# Reading a minibinder's interface with Nicolin-1

The target is isoform 2 of Nicolin-1, from jawed vertebrates, and the binder is a helical miniprotein of 75 residues. Every structure and every effect on binding described here is computed, not measured.

Target sequence: MSRVLVPCHVKGSVALQVGDVRTSQGRPGVLVIDVTFPSVAPFELQEITFKNYYTAFLSIRVRQYTSAHTPAKWVTCLRDYCLMPDPHSEEGAQEYVSLFKHQMLCDMARISELRLILRQPSPLWLSFTVEELQIYQQGPKSPSVTFPKWLSHPVPCEQPALLREVSPHPR

Starting design: MARESMKEYFERALKEKGYSRKHLRNIAKDYLTELIFDLVLERLDKGDKLSEEDKKKIRKEVAKEREKFKKEIEQ

A model of the two together, with the target as the first chain:
């Protein structure tokens, strides 16, 4: 299945910190990042990729349409996904991460906005965020040939199930 | 729904997670970041974004809980 990059715009971010940790100890707290997609209509989100930068937990909310007659609503599609198993240790702090539609808590159709909520409880790090954020939608379907198309007439409506996974054979 | 107090959170962490009193500041930061997260979600469920007023209220509530924890520790 191909994927297509959806151009996105980071609209802004809001930081809320626990309070007065010493200036050399970093800034534990929560960072909210709003992302918009000004050049596309609502789409089906397939994949989110980024490079972590000292974020311990990631939550994601999406704004999506459920019908043409209702306003779009915010829904939490990922909650406290662990990026650093121990927030006070560097494991996971600078890893590349891919999150797929099948990992989400809700249907990922008709997405119009994305909100990342980052959480870091450790005072050890000067800052935390995510970098190199990329959002993908489903690309055009590859031609899928269960048999050679030049042999085909309309497939009879008999059995929809395939006996084996889709596996392109060399031509 | 009633939020677990910082004292209740601390007592649970000592009993269930094996933390000791020497980890108290880290436990407090864990609780306070979870509080911020919950408050952010509550306000975002009611509107499209966090206003400056929302941020001020969240900071005030977090500061209040931080001071309560300090008082409970010092006895």
């Amino acid at each position: 299945m191909s994927r297509v990059l959806v151009p996105c715009h980071v609209k802004g971010s809001v930081a809320l910190q626990v309070g007065d940790v010493r200036t050399s100890q970093g800034r534990p707290g929560v960072l909210v990042i709003d992302v918009t997609f000004p050049s596309v209509a609502p789409f089906e989100l397939q994949e989110i990729t980024f490079k972590n930068y000292y974020t311990a937990f990631l939550s994601i909310r999406v704004r999506q349409y459920t019908s043409a007659h209702t306003p779009a609503k915010w829904v939490t599609c990922l909650r406290d996904y662990c990026l650093m198993p121990d927030p006070h240790s560097e494991e996971g702090a600078q890893e590349y991460v891919s999150l797929f539609k099948h990992q989400m808590l809700c249907d990922m159709a008709r997405i119009s906005e994305l909100r990342l909520i980052l959480r870091q409880p450790s005072p050890l790090w000067l800052s935390f965020t995510v970098e190199e954020l990329q959002i993908y939608q489903q690309g055009p379907k590859s031609p899928s040939v269960t048999f050679p198309k030049w042999l085909s007439h309309p497939v009879p409506c008999e059995q929809p199930a395939l006996l084996r996974e889709v596996s392109p054979h060399p031509r | 729904m009633a939020r677990e107090s910082m004292k209740e959170y601390f007592e649970r962490a000592l009993k269930e997670k094996g933390y000791s009193r020497k980890h108290l500041r880290n436990i407090a930061k864990d609780y306070l970041t979870e509080l911020i997260f919950d408050l952010v979600l509550e306000r975002l469920d009611k509107g499209d974004k966090l206003s400056e007023e929302d941020k001020k209220k969240i900071r005030k509530e977090v500061a209040k809980e931080r001071e309560k924890f300090k008082k409970e520790i010092e006895q």

The binder lays helix 2 across the target's strands and neighboring loops. Its N26, K29 and T33 face a loop region containing the target's H88, P28, P121 and P123. Further along, its F37, D38, L44 and D45 meet an arginine-rich surface that includes the target's R61, R79 and R115. The binder's I36 and helix 3 cover a mostly nonpolar stretch around the target's L16 and V18.

## Round 1: D30P + D48G

With D30P + D48G, the predicted interaction is essentially undisturbed. In helix 2, the binder's D30 only grazes the target's H88 and P121, while proline rests against P121. The binder's loop residue 48 keeps its hydrogen bond to the target's R115, a backbone bond that glycine can also make. Neighboring contacts shift for no net gain, and the starting design remains the running best.

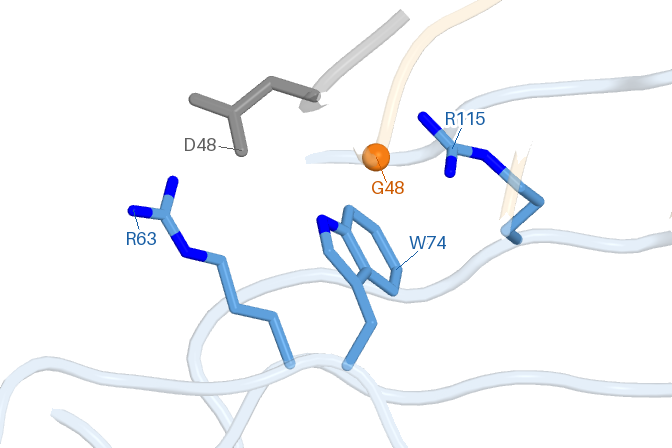
D48G near the target's R63, W74 and R115, with the old side chain in gray, the new one in orange and target residues in blue. Only one of the repeated predictions is pictured each time, with dashes for its possible hydrogen bonds; the text follows the consensus of the predictions, so the two can differ.

## Round 2: I58P

The I58P mutant shows greatly diminished predicted binding. The binder's I58 sits in helix 3, against the target's L16. With proline, the binder cannot be placed reliably, so its new contacts are unknown. Proline lacks the backbone NH that a helix needs, and it may distort this one.

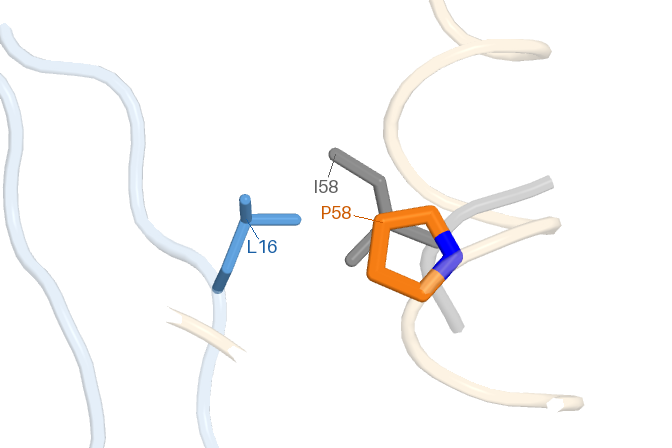
I58P beside the target's L16.

## Round 3: L44I

Modelling L44I suggests that it hurts binding. Near the end of helix 2, the binder's L44 lies against the target's R115, whereas isoleucine meets R61 instead. New contacts elsewhere, including a hydrogen bond from the binder's T33 to the target's R119, do not compensate. Isoleucine branches closer to the backbone, which may cost it the reach to R115.

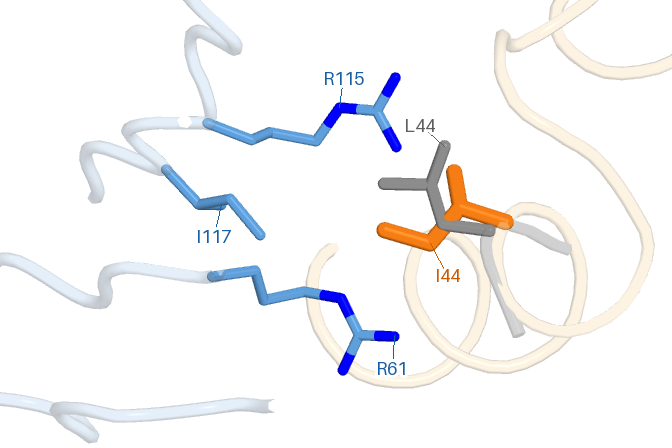
L44I among the target's R61, R115 and I117.

## Round 4: V62F

If V62F were made, binding would probably be compromised. The binder's V62, in helix 3, makes a compact nonpolar contact with the target's V18. The phenylalanine version has no trustworthy modelled position on the target. The ring may be too large for the space, though that remains a guess.

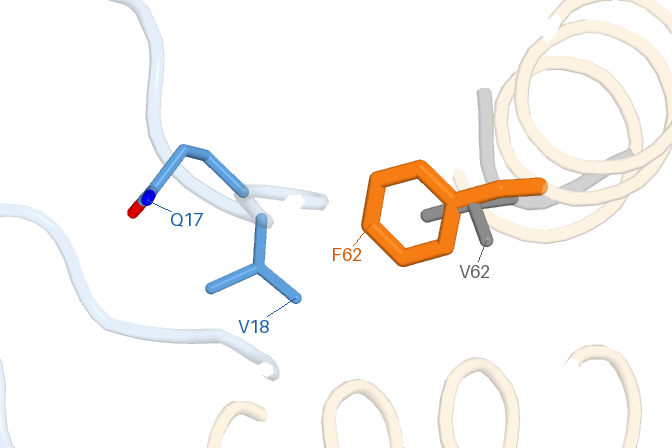
V62F next to the target's Q17 and V18.

## Round 5: K29D

What K29D does to predicted binding is strengthen it greatly. In helix 2, the binder's K29 leans on the target's P28 and P123, while the shorter aspartate only skims these and nearby residues. The binder's F37 gains contacts with the target's D80 and R119, but those also appear in round 1 without a net benefit.

The contacts therefore do not explain the gain. One possibility is that trading a positive charge for a negative one suits this arginine-rich face. K29D is carried forward into the running best.

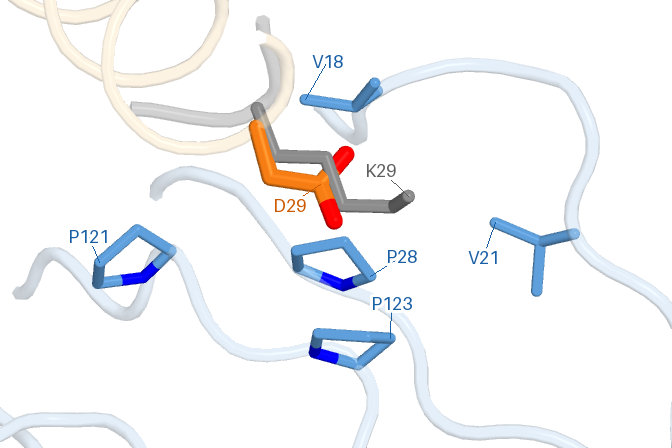
K29D with the target's V18, V21, P28, P121 and P123.

## Round 6: T33L

The T33L replacement sharply reduces predicted affinity for the target. The binder's T33, in helix 2, nestles against the target's G29, R119 and P121. Leucine leaves the binder's placement uncertain. Since a glycine lets a partner come very close to the backbone, this spot plausibly lacks room for a longer side chain.

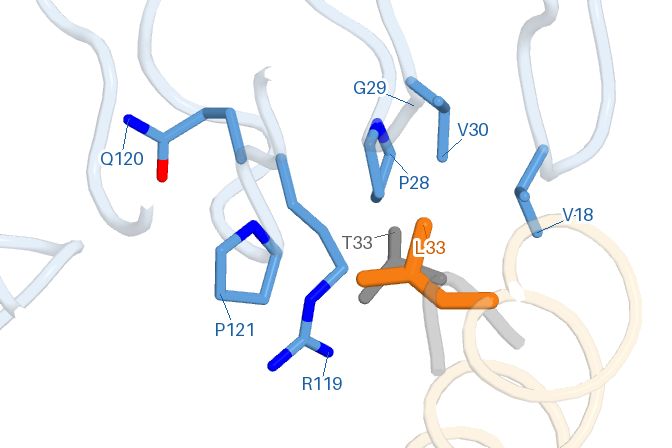
T33L facing the target's P28, G29, R119 and P121.

## Round 7: N26Q

With N26Q, the modelled interaction stays much as it is. The binder's N26, in helix 2, touches the target's H88, and the longer glutamine adds a hydrogen bond to it. A backbone hydrogen bond also appears between the binder's L44 and the target's R61. Such bonds may do little more than replace bonds to water, and N26 stays for this round.

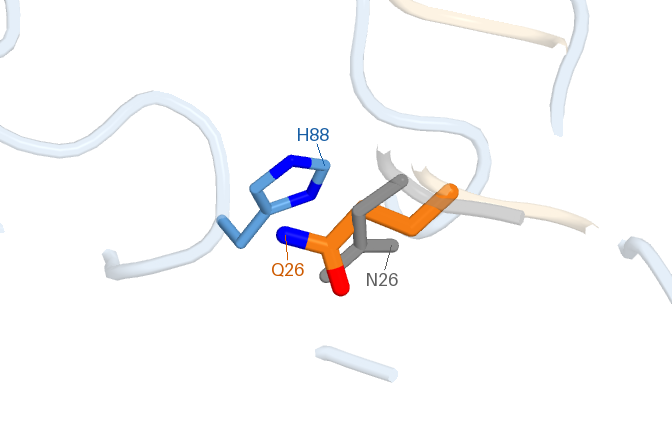
N26Q beside the target's H88.

## Round 8: L41Y

In the L41Y mutant, predicted binding is preserved. The binder's L41, in helix 2, hardly reaches the target's R61, R79 and I117. Tyrosine settles against these and T76, with a hydrogen bond to T76. The fuller contact brings no clear advantage, so the running best keeps leucine.

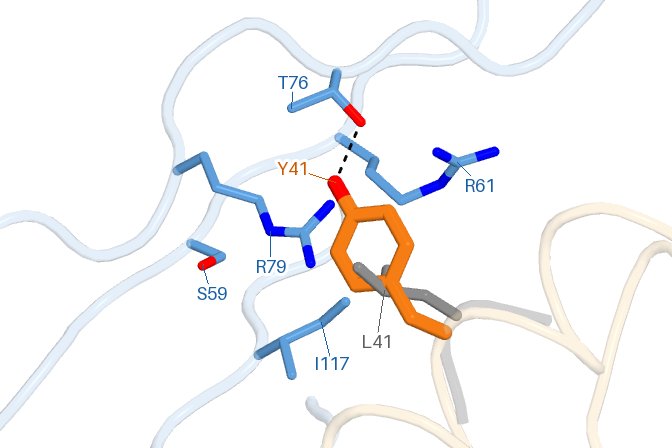
L41Y with the target's S59, R61, T76, R79 and I117.

## Round 9: N26W + L44F

Evaluated together, N26W + L44F are predicted to help binding. The binder's W26 keeps the contact with the target's H88 and extends to P123, which the binder's R25 now touches too. The binder's D29 also settles against the target's P28. At the other end of helix 2, F44 keeps leucine's contact with the target's R115, adds V32, R61 and I117, and makes a backbone hydrogen bond to R61.

Flat rings pair well with histidine, proline and arginine, which could explain the gain, but neither replacement can be credited separately. Both join K29D in the running best.

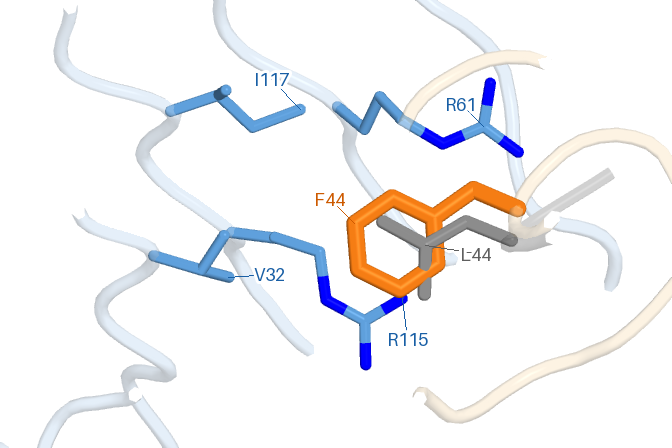
L44F among the target's V32, R61, R115 and I117.

## Round 10: F37E + L41F

If F37E + L41F were made, binding would probably be little changed. The binder's F37, midway along helix 2, covers the target's S59, D80, I117 and R119. Glutamate instead forms salt bridges with R79 and R119, but sits near the like-charged D80. Meanwhile the binder's F41 reaches the target's S59 and I117, among others, perhaps covering ground that F37 vacates. The pair is not adopted.

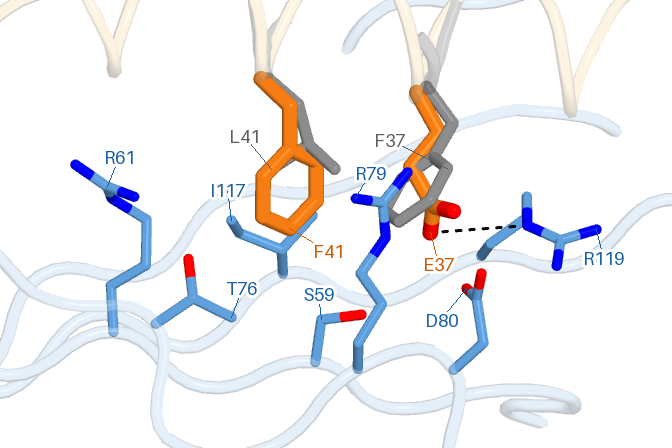
F37E + L41F with the target's S59, R61, T76, R79, D80, I117 and R119.

## Round 11: L41F

On its own, L41F leaves predicted binding about as it is. Where leucine makes only glancing contact, the binder's F41 lies against the target's S59, R61, T76, R79 and I117. A hydrogen bond between the binder's R25 and the target's Q25 is lost, as it is in round 10. The similar outcomes suggest that F37E costs little, at least when F41 is present.

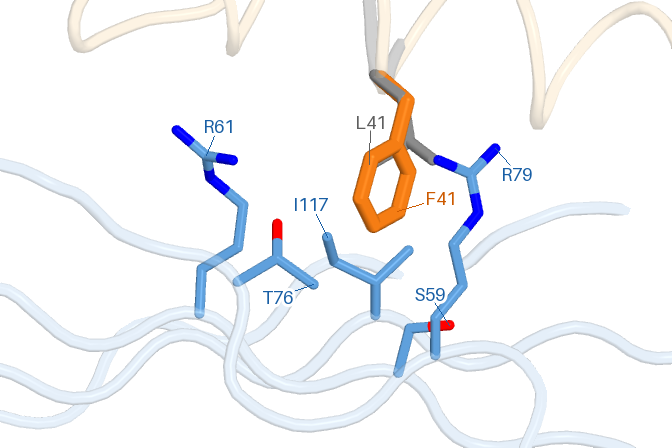
L41F with the target's S59, R61, T76, R79 and I117.

## Round 12: R59E

The R59E replacement is roughly neutral for predicted affinity. The binder's R59, in helix 3, hydrogen-bonds to the backbone of the target's A15 and rests on L16. Glutamate loses the bond but keeps the L16 contact, so the side chain's nonpolar stem may matter more than its tip. Added negative charge is not a benefit everywhere, and R59 stays.

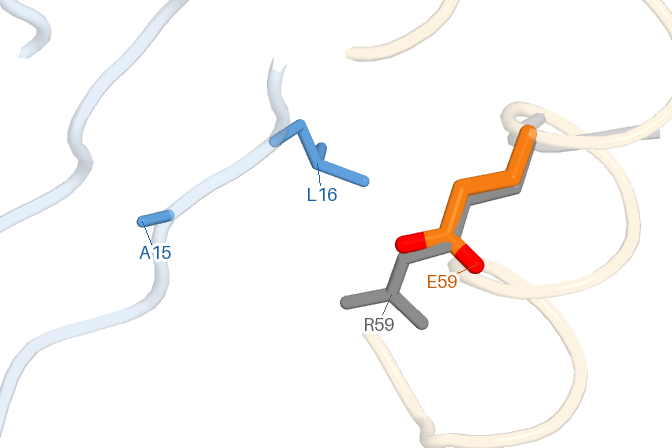
R59E beside the target's A15 and L16.

## Round 13: W26K + L50F

With W26K + L50F, the predicted interaction is badly undermined. Unlike tryptophan, lysine at binder position 26 touches the target's H88 without reaching P123, and the binder's R25 loses P123 as well. In the loop after helix 2, the binder's L50 only brushes the target's V14, L16 and V32, while phenylalanine presses on L16.

A new salt bridge from the binder's D48 to the target's R63 does not rescue the design. Lost proline contact, added positive charge or bulk in the loop could each contribute.

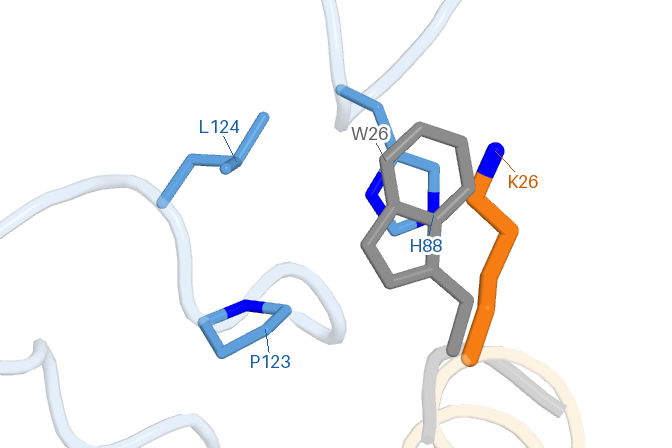
W26K near the target's H88, P123 and L124.

## Round 14: I36M

The I36M mutant retains about the same predicted binding. In helix 2, the binder's I36 sits against the target's L16, Q17 and V30. Methionine keeps these contacts and adds V18, while the binder's W26 gains the target's L124 and its D38 forms a salt bridge with the target's R79. Either nonpolar side chain seems to serve, and the running best keeps isoleucine.

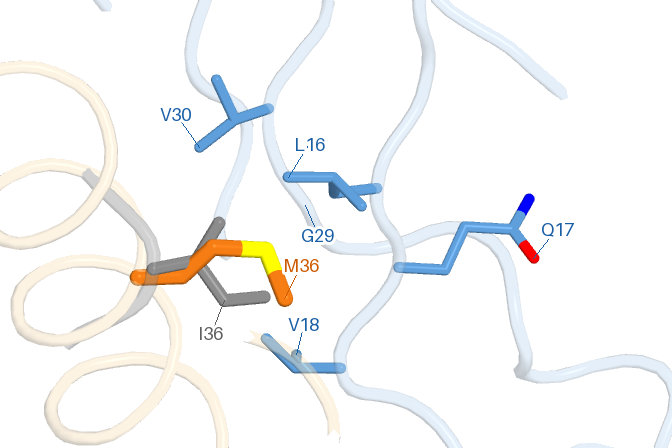
I36M with the target's L16, Q17, V18, G29 and V30.

## Round 15: L50Y

Modelled alone, L50Y hurts binding. Tyrosine turns the binder's light loop contact into firmer contact with the target's L16 and V32. However, the hydrogen bonds from the binder's R25 to the target's Q25 and from its F44 backbone to the target's R61 disappear. A ring here may nudge the binder out of position, which would also fit round 13.

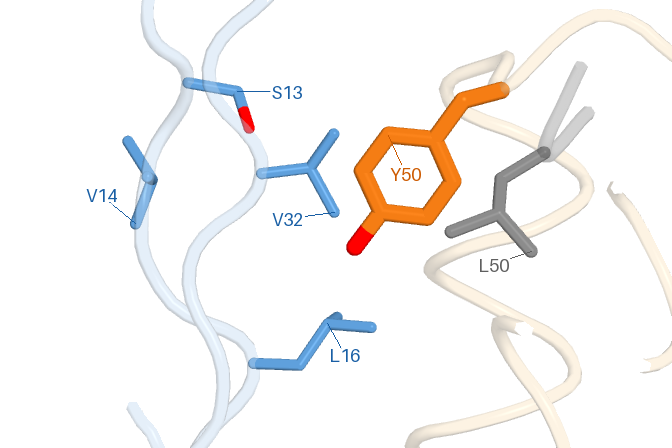
L50Y near the target's S13, V14, L16 and V32.

## Round 16: L41V

If L41V were made, binding would probably be untouched. The binder's L41 is already at the fringe of the target's R61, R79 and I117, and valine merely grazes R79. With valine, leucine, phenylalanine and tyrosine all faring alike, this position appears to contribute little.

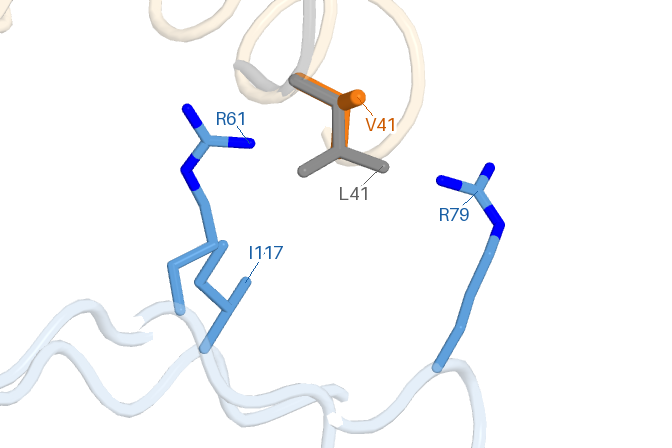
L41V facing the target's R61, R79 and I117.

## Round 17: D29Q

What D29Q does to predicted binding is weaken it. The binder's D29 rests against the target's P28. Glutamine instead hydrogen-bonds to the backbone of the target's G19, V21 and P121 and touches D20, V21 and P123. Further hydrogen bonds form elsewhere, although the one from the binder's R25 to the target's Q25 is lost.

The richer contacts do not account for the decline. Since aspartate outperforms both lysine and glutamine, its negative charge or short length is the likelier explanation.

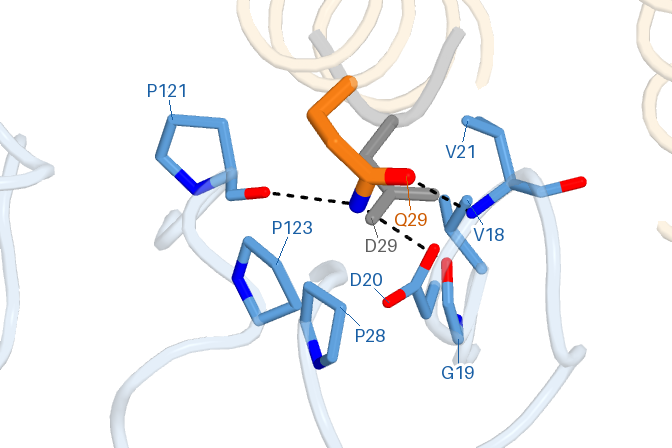
D29Q with the target's V18, G19, D20, V21, P28, P121 and P123.

## What this target wants from a binder

The best design overall carries N26W + K29D + L44F. Its predicted binding is far better than the starting design's, and its interface is modelled with confidence.

Final design: MARESMKEYFERALKEKGYSRKHLRWIADDYLTELIFDLVLERFDKGDKLSEEDKKKIRKEVAKEREKFKKEIEQ

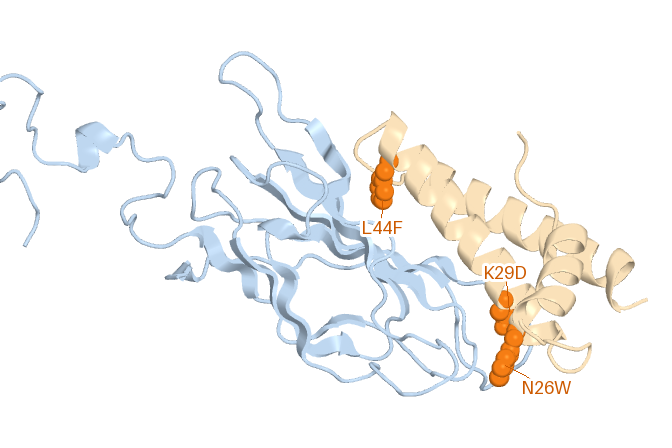
The final complex, with the target in pale blue, the binder in pale orange and the side chains that differ from the start as orange spheres.

The predictions favor an interface carried by helix 2, with a short, acidic side chain at binder position 29, the clearest single gain. They also favor aromatic rings at binder positions 26 and 44, supported only as a pair: tryptophan against the target's H88 and P123, and phenylalanine against its V32, R61, R115 and I117.

Between these, the predictions favor keeping the binder's T33 small and position 36 nonpolar. In helix 3, I58 against the target's L16 and the compact V62 are best left alone. The binder's D45 salt bridge to the target's R61 is present in both starting and final designs, but is untested. Binder positions 41 and 59 tolerate the changes tried, as does 37 when accompanied by F41.

The replacements to avoid, by these predictions, are proline at binder position 58, extra bulk at 33, 50 or 62, isoleucine at 44, and lysine or glutamine at 29. Extra hydrogen bonds and contacts do not by themselves promise stronger predicted binding to this target.